The target is the small ribosomal subunit protein eS24 from a Nitrososphaeria archaeon.

Target sequence: MMRMPVSNVAIVKQSDNRLIGRKEYVLRVDYDGGTPSRSELREIIASKLGVNVGRLMIVSVDPSFGSRFSRVIARVYDSEETLKRFEPKYLLIREGFIPKPEKKQA

Starting binder: MLIRKIEVGDLVLEFYEEYDDLPVDATDADGELYLYNQFIDDDGEYYAQLSSEPDEPADNGEVVVADTLEELAELIKEFLDNQ

Backbone model:
Amino acid sequence: MMRMPVSNVAIVKQSDNRLIGRKEYVLRVDYDGGTPSRSELREIIASKLGVNVGRLMIVSVDPSFGSRFSRVIARVYDSEETLKRFEPKYLLIREGFIPKPEKKQA
Amino acid sequence: MLIRKIEVGDLVLEFYEEYDDLPVDATDADGELYLYNQFIDDDGEYYAQLSSEPDEPADNGEVVVADTLEELAELIKEFLDNQ
Repeated sequence: MMRMPVSNVAIVKQSDNRLIGRKEYVLRVDYDGGTPSRSELREIIASKLGVNVGRLMIVSVDPSFGSRFSRVIARVYDSEETLKRFEPKYLLIREGFIPKPEKKQA
Repeated sequence: MLIRKIEVGDLVLEFYEEYDDLPVDATDADGELYLYNQFIDDDGEYYAQLSSEPDEPADNGEVVVADTLEELAELIKEFLDNQ
């Protein structure tokens, strides 16, 4: 069973872009241990929002200094196809939606 | 917060830590500013999404990867020299 140091997830702000089928969320995530990983946050936030992880992009995680919470910006798309179409490539690589590029010789 | 400054020839690269991303500002000899998105993966490798468009964040360009900031800086310099 995955350890769940997260004690609360709250939606602070939400905006909808119905033209492209995207919702953007500002979330507050409270935890008792260290800052959760992006992988843990993806699962927890997907569960909170009731969406498949393949439709969710964790854009940024901003831990609060001295406090045990983070501000998270997340985007949810109508489909994984739409997500891959609109998200920047570096985010797609970071979050594992597409493979890493080959290293170039310096 | 600025964490590293690297100069490659006349190119000045300033690496920042902004939470879980490390954006980089690249200023060339003519004073053109390039804004690249950069991050470090779980294996400790550095990634940057590059663009030849100044003053705009690089959201649709090529992504390069390197083992160190020094190597990444060299790749950015090579990219800009070939534009």

All structures and effects described here come from a prediction model, and real binding may differ.

What happens when the binder carries Phe39Leu + Gln49Arg? Phe39, on a strand, rests against the target's Tyr90, Ile93 and Arg94, while Gln49 touches Tyr90 and hydrogen-bonds to its backbone. The mutant is predicted to weaken binding greatly. The model cannot place it reliably, and either mutation could be responsible.

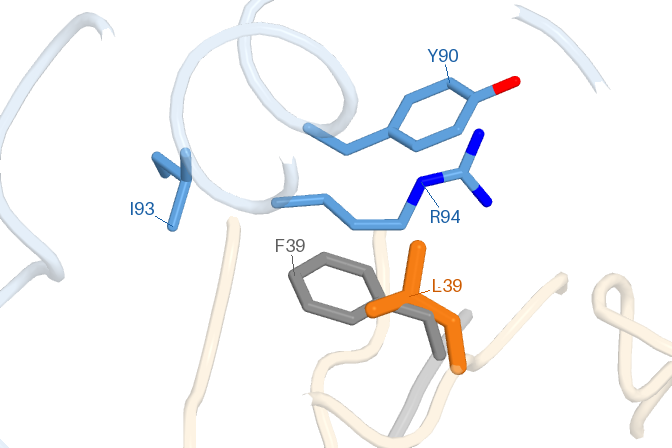
Phe39Leu beside the target's Tyr90, Ile93 and Arg94, with the old side chain gray, the new one orange and target residues blue. Only one of the repeated predictions is pictured each time, with dashes for its possible hydrogen bonds; the text follows the consensus of the predictions, so the two can differ.

How does Phe39Tyr fare, keeping the ring that meets those three target residues and adding a hydroxyl? It is predicted to weaken binding. Its placement is uncertain, but a plausible reason is that this largely nonpolar patch accommodates a polar group poorly.

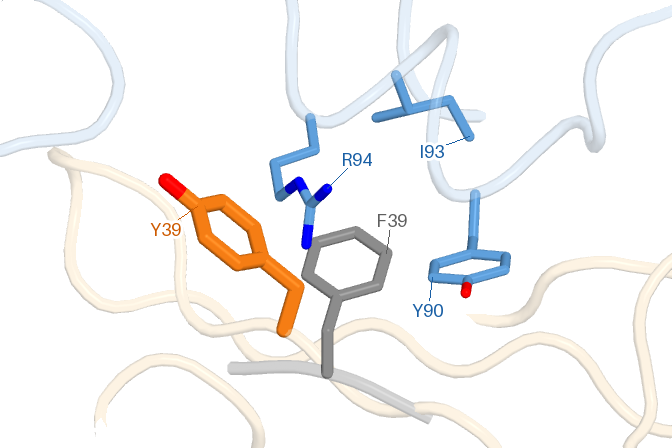
Phe39Tyr with the target's Tyr90, Ile93 and Arg94.

What of Tyr19Lys + Gln49Tyr? The binder's Tyr19, in a loop, lies against the target's Val61, and Gln49 holds the backbone of the target's Tyr90. Predicted binding weakens, with no dependable binding mode. Losing the ring at 19 or the amide at 49 might each explain it.

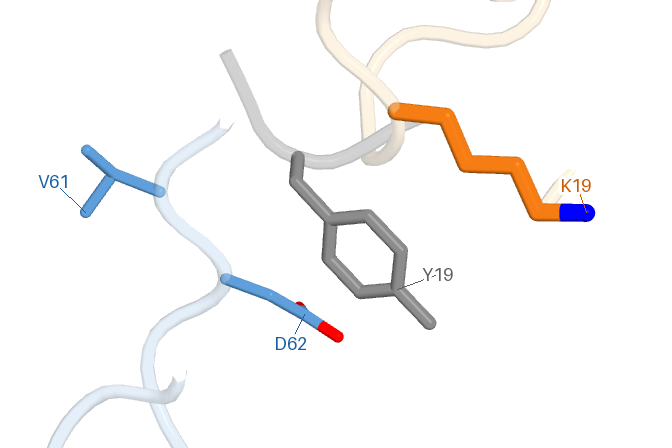
Tyr19Lys near the target's Val61 and Asp62.

Where does Phe39Met + Asp43Glu lead? Phe39 covers the target's Tyr90 patch, and Asp43 forms a salt bridge with the target's Lys100. The pair is predicted to weaken binding, and the complex is poorly defined. Glutamate preserves the charge, so suspicion falls on flexible methionine replacing a flat ring, though neither mutation is tested alone.

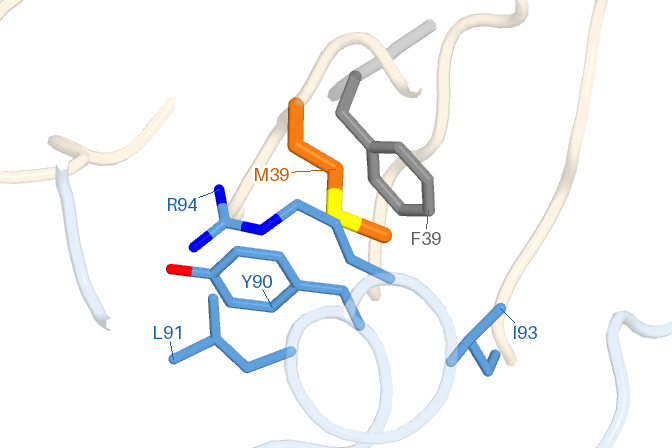
Phe39Met with the target's Tyr90, Leu91, Ile93 and Arg94.

What does Asn37Gly do, removing a loop side chain that leans on the target's Tyr90? It is predicted to strengthen binding greatly, and this mutant becomes the current lead. Gly37 only grazes Tyr90. Perhaps asparagine crowds the ring, or glycine permits a backbone shape that seats the neighboring strand better.

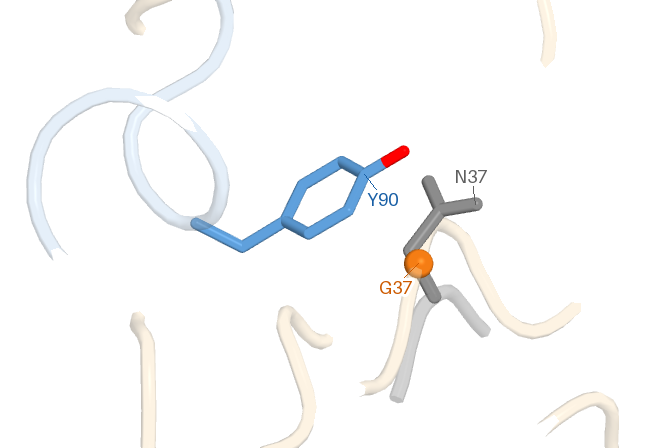
Asn37Gly next to the target's Tyr90.

What follows from Glu56Trp + Asp59Trp, both in a binder loop? In the current lead, Glu56 has no lasting target contact, and Asp59 makes a backbone hydrogen bond to the target's Lys89. The model predicts stronger binding, so both are carried forward. Trp59 lies against the target's Pro88, Trp56 makes no consistent contact, and the binder's Asp20 gains a salt bridge to the target's Arg94. Aromatic rings pair well with proline, making Trp59 the likelier contributor, but the two are never separated.

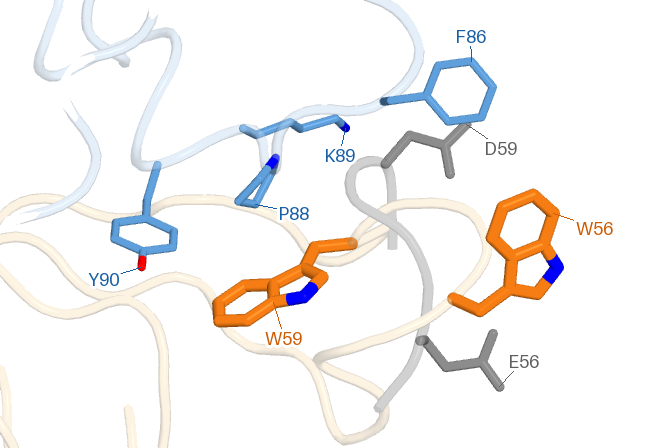
Asp59Trp and Glu56Trp, with the target's Phe86, Pro88, Lys89 and Tyr90.

How does the binder respond to Glu62Asn, at a loop residue salt-bridged to the target's Lys104? The mutation is predicted to weaken binding. Asn62 merely brushes the target's Lys89, and Asp20 loses its bridge to Arg94, although the binder's Val63 gains contact with the target's Pro101. A shorter, neutral side chain probably suits these lysines less well.

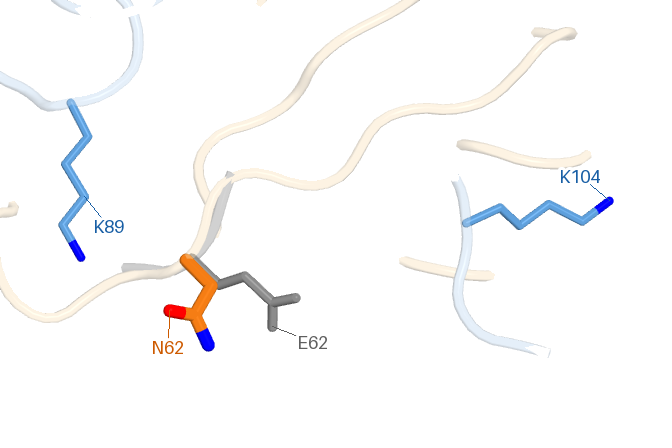
Glu62Asn with the target's Lys89 and Lys104.

And Leu75Glu, where a leucine on the binder's helix touches the same Lys104? Predicted binding is much weaker, with no trustworthy arrangement of the two chains. Opposite charges might seem a natural match, but leucine may be serving the lysine's nonpolar stem or supporting the binder's own fold.

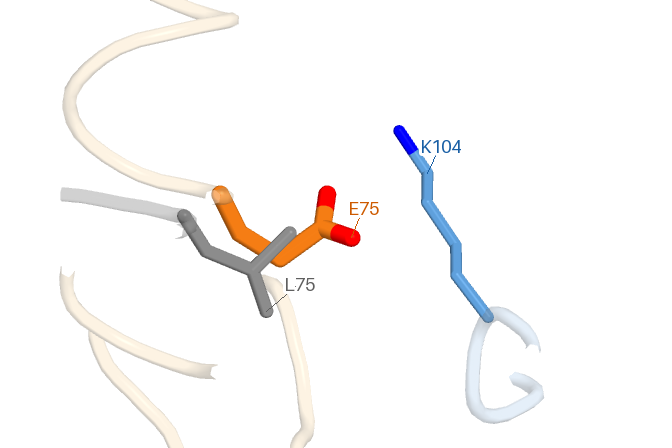
Leu75Glu beside the target's Lys104.

What comes of Tyr19Phe + Gly37Ser? In the current lead, Tyr19 touches the target's Thr35, Val61 and Pro63 and hydrogen-bonds to the backbone of its Pro36 and Arg38; Gly37 skims Tyr90. This mutant is predicted to weaken binding sharply. Phe19 keeps no stable contact, Ser37 presses on Tyr90, and the bridge from Asp20 to Arg94 disappears. The missing hydroxyl could release the loop, while serine could bring back crowding at 37.

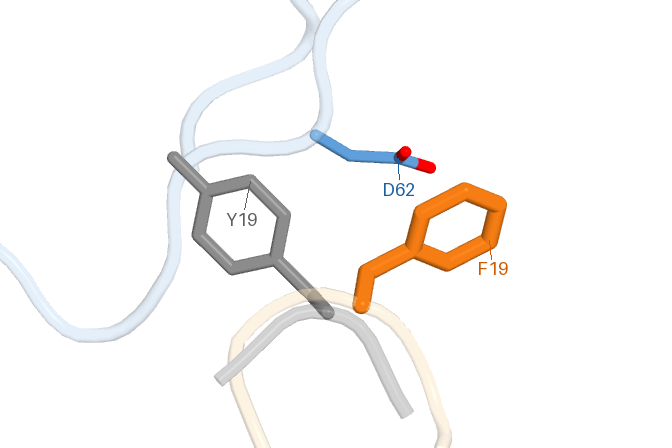
Tyr19Phe near the target's Asp62, with the old binder overlaid on the new pose.

What is the effect of Asp20Arg + Gln38Glu? The binder's Asp20 pairs with the target's Arg38 and Arg94, while its Gln38 makes only glancing contact with Tyr90. A large loss of binding is predicted, and the mutant has no reliable docking position. Repulsion between Arg20 and the two target arginines is a likely cause, though Glu38 may contribute.

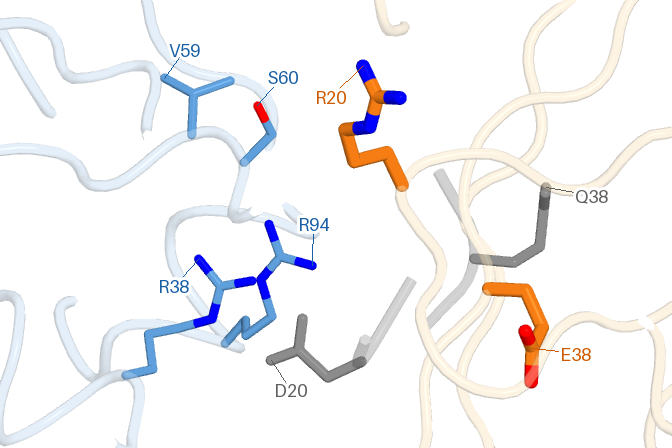
Asp20Arg and Gln38Glu overlaid on the earlier design's pose, with the target's Arg38, Val59, Ser60 and Arg94.

What does Phe39Leu do by itself in the current lead, where the ring meets the target's Tyr90 and Arg94? It is predicted to weaken binding severely, leaving the binder's position unresolved. This isolates the mutation and suggests that being hydrophobic is not enough here: the breadth and flatness of phenylalanine seem to matter.

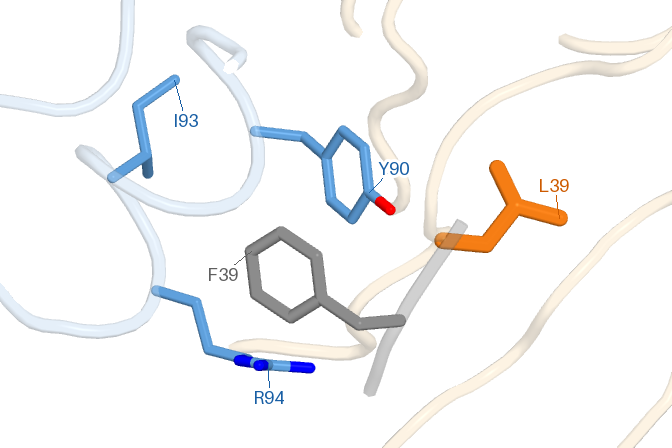
Phe39Leu with the target's Tyr90, Ile93 and Arg94.

How about Tyr19Phe + Gln38Leu? Tyr19 hydrogen-bonds to the target's Pro36 and Arg38 backbone, and the binder's Gln38 just reaches Tyr90. The prediction is for far weaker binding. Phe19 shifts to the target's Asp62, Leu38 has no persistent contact, and the target's Pro101 exchanges the binder's Tyr47 for Val63. Both mutants containing Phe19 lose those hydrogen bonds, which points to the hydroxyl, although each carries a second mutation.

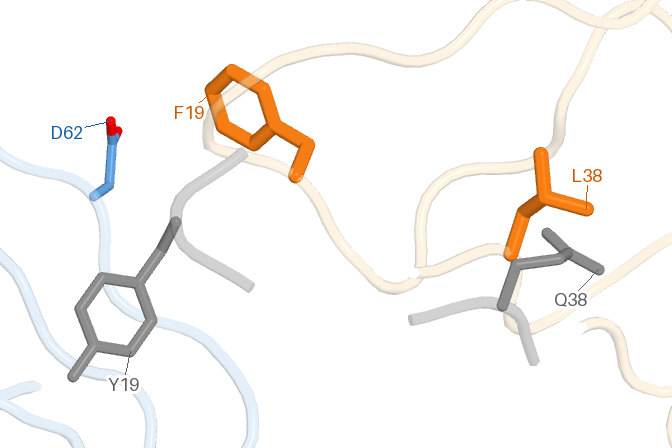
Tyr19Phe and Gln38Leu, with the target's Asp62 and the old binder overlaid on the new pose.

What would Gly37Ile + Val63Thr bring? Gly37 sits at the edge of the target's Tyr90, and the binder's Val63, on a strand, nestles against Lys89, Tyr90 and Ile93. Together they are predicted to weaken binding greatly, and no convincing complex emerges. Isoleucine adds bulk where glycine seems preferred, and threonine puts a hydroxyl into a nonpolar contact; either could do harm.

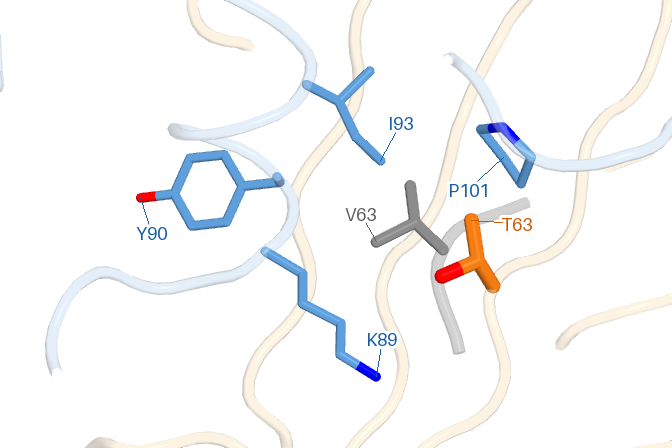
Val63Thr with the target's Lys89, Tyr90, Ile93 and Pro101.

What happens with Gln38Gly, at a binder strand residue that hardly reaches the target's Tyr90? It is predicted to strengthen binding and joins the current lead. Gly38 is just as marginal a contact, but neighboring Phe39 regains the target's Ile93, while Asp20 gives up its bridge to Arg94. Added backbone freedom may let the ring settle better.

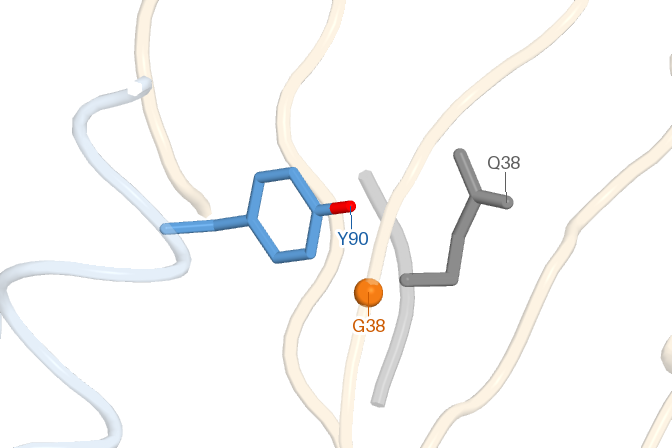
Gln38Gly near the target's Tyr90.

What about Asp55Tyr, at a binder loop position with no regular target contact? Predicted binding is essentially unchanged, and the mutation is not kept. Tyr55 finds no steady partner either, so its ring presumably has nothing to add.

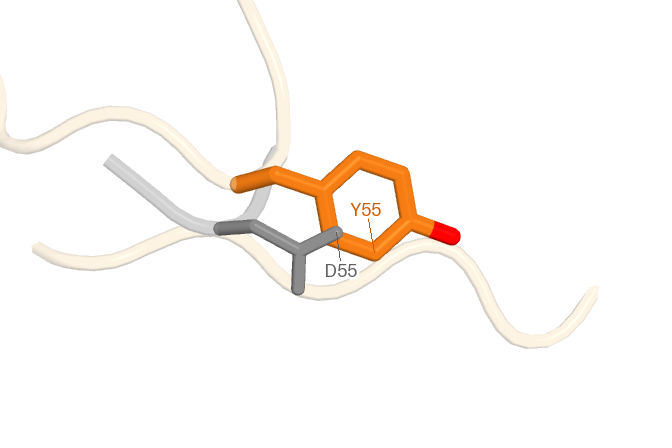
Asp55Tyr, with no target residue close enough to be drawn.

How does Tyr19Asp + Glu45Ile turn out? Tyr19 lies among the target's Thr35, Arg38, Val61 and Pro63, with its two hydrogen bonds to the target backbone, and Glu45 pairs with the target's Lys103. The mutant is predicted to weaken binding. Asp19 forms a salt bridge with Arg38, Ile45 makes no lasting contact, and the binder's Tyr47 and Leu75 lose Ile93 and Lys104, respectively. New contacts, including a bridge from the binder's Glu62 to Lys89, apparently do not make up for the losses.

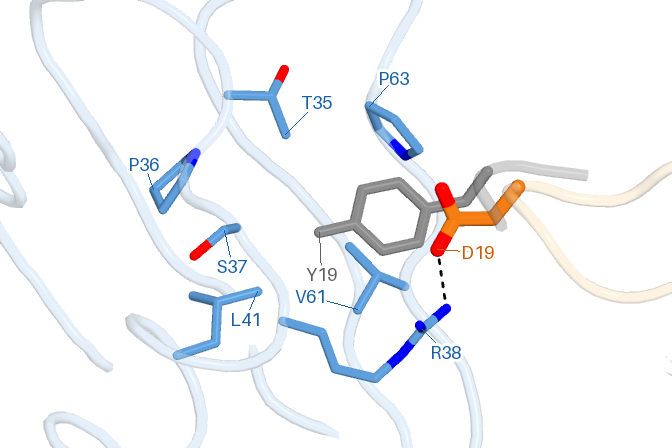
Tyr19Asp with the target's Thr35, Pro36, Ser37, Arg38, Leu41, Val61 and Pro63.

The best design overall carries Asn37Gly + Gln38Gly + Glu56Trp + Asp59Trp. It is predicted to bind far more strongly than the starting binder, with a confidently modelled interface.

Final binder: MLIRKIEVGDLVLEFYEEYDDLPVDATDADGELYLYGGFIDDDGEYYAQLSSEPDWPAWNGEVVVADTLEELAELIKEFLDNQ

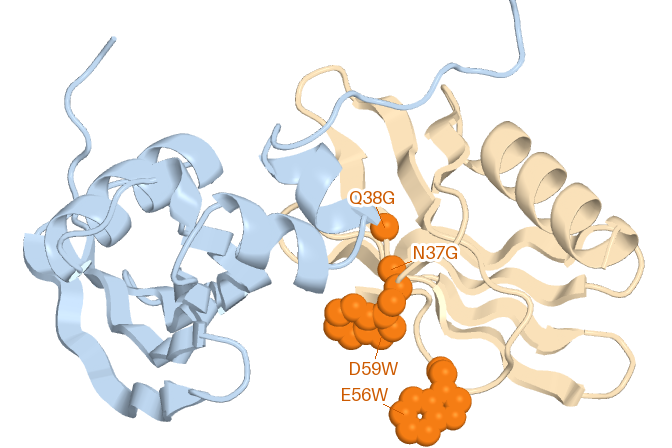
The whole final complex, with the target pale blue, the binder pale orange and side chains that differ from the start as orange spheres.

So what does this target want from a binder? The predictions favor nonpolar cover for its helical patch of Lys89, Tyr90, Ile93 and Arg94, supplied by the binder's Phe39, Tyr47 and Val63, with Gln49 hydrogen-bonding to the target backbone. They favor glycine at binder positions 37 and 38, and possibly a large ring at 59 against the target's Pro88. At a second site, the binder's Tyr19 offers both a ring for Val61 and Pro63 and hydrogen bonding to the backbone of Pro36 and Arg38.

Around these contacts, the modelled interface matches acidic binder residues to basic target ones: Asp20 to Arg38, Asp21 to Arg94, Asp41 to Lys100, and Glu45 and Asp67 to Lys103. The binder's Glu62 also appears worth keeping, though its salt bridges come and go, while position 75 prefers leucine to glutamate against Lys104.

The predictions argue most directly against replacing Phe39, restoring a side chain at 37, neutralizing Glu62 or making Leu75 acidic. On the less certain evidence of paired mutations, they also discourage replacing Tyr19 or Gln49, a positive charge at 20 and a polar residue at 63.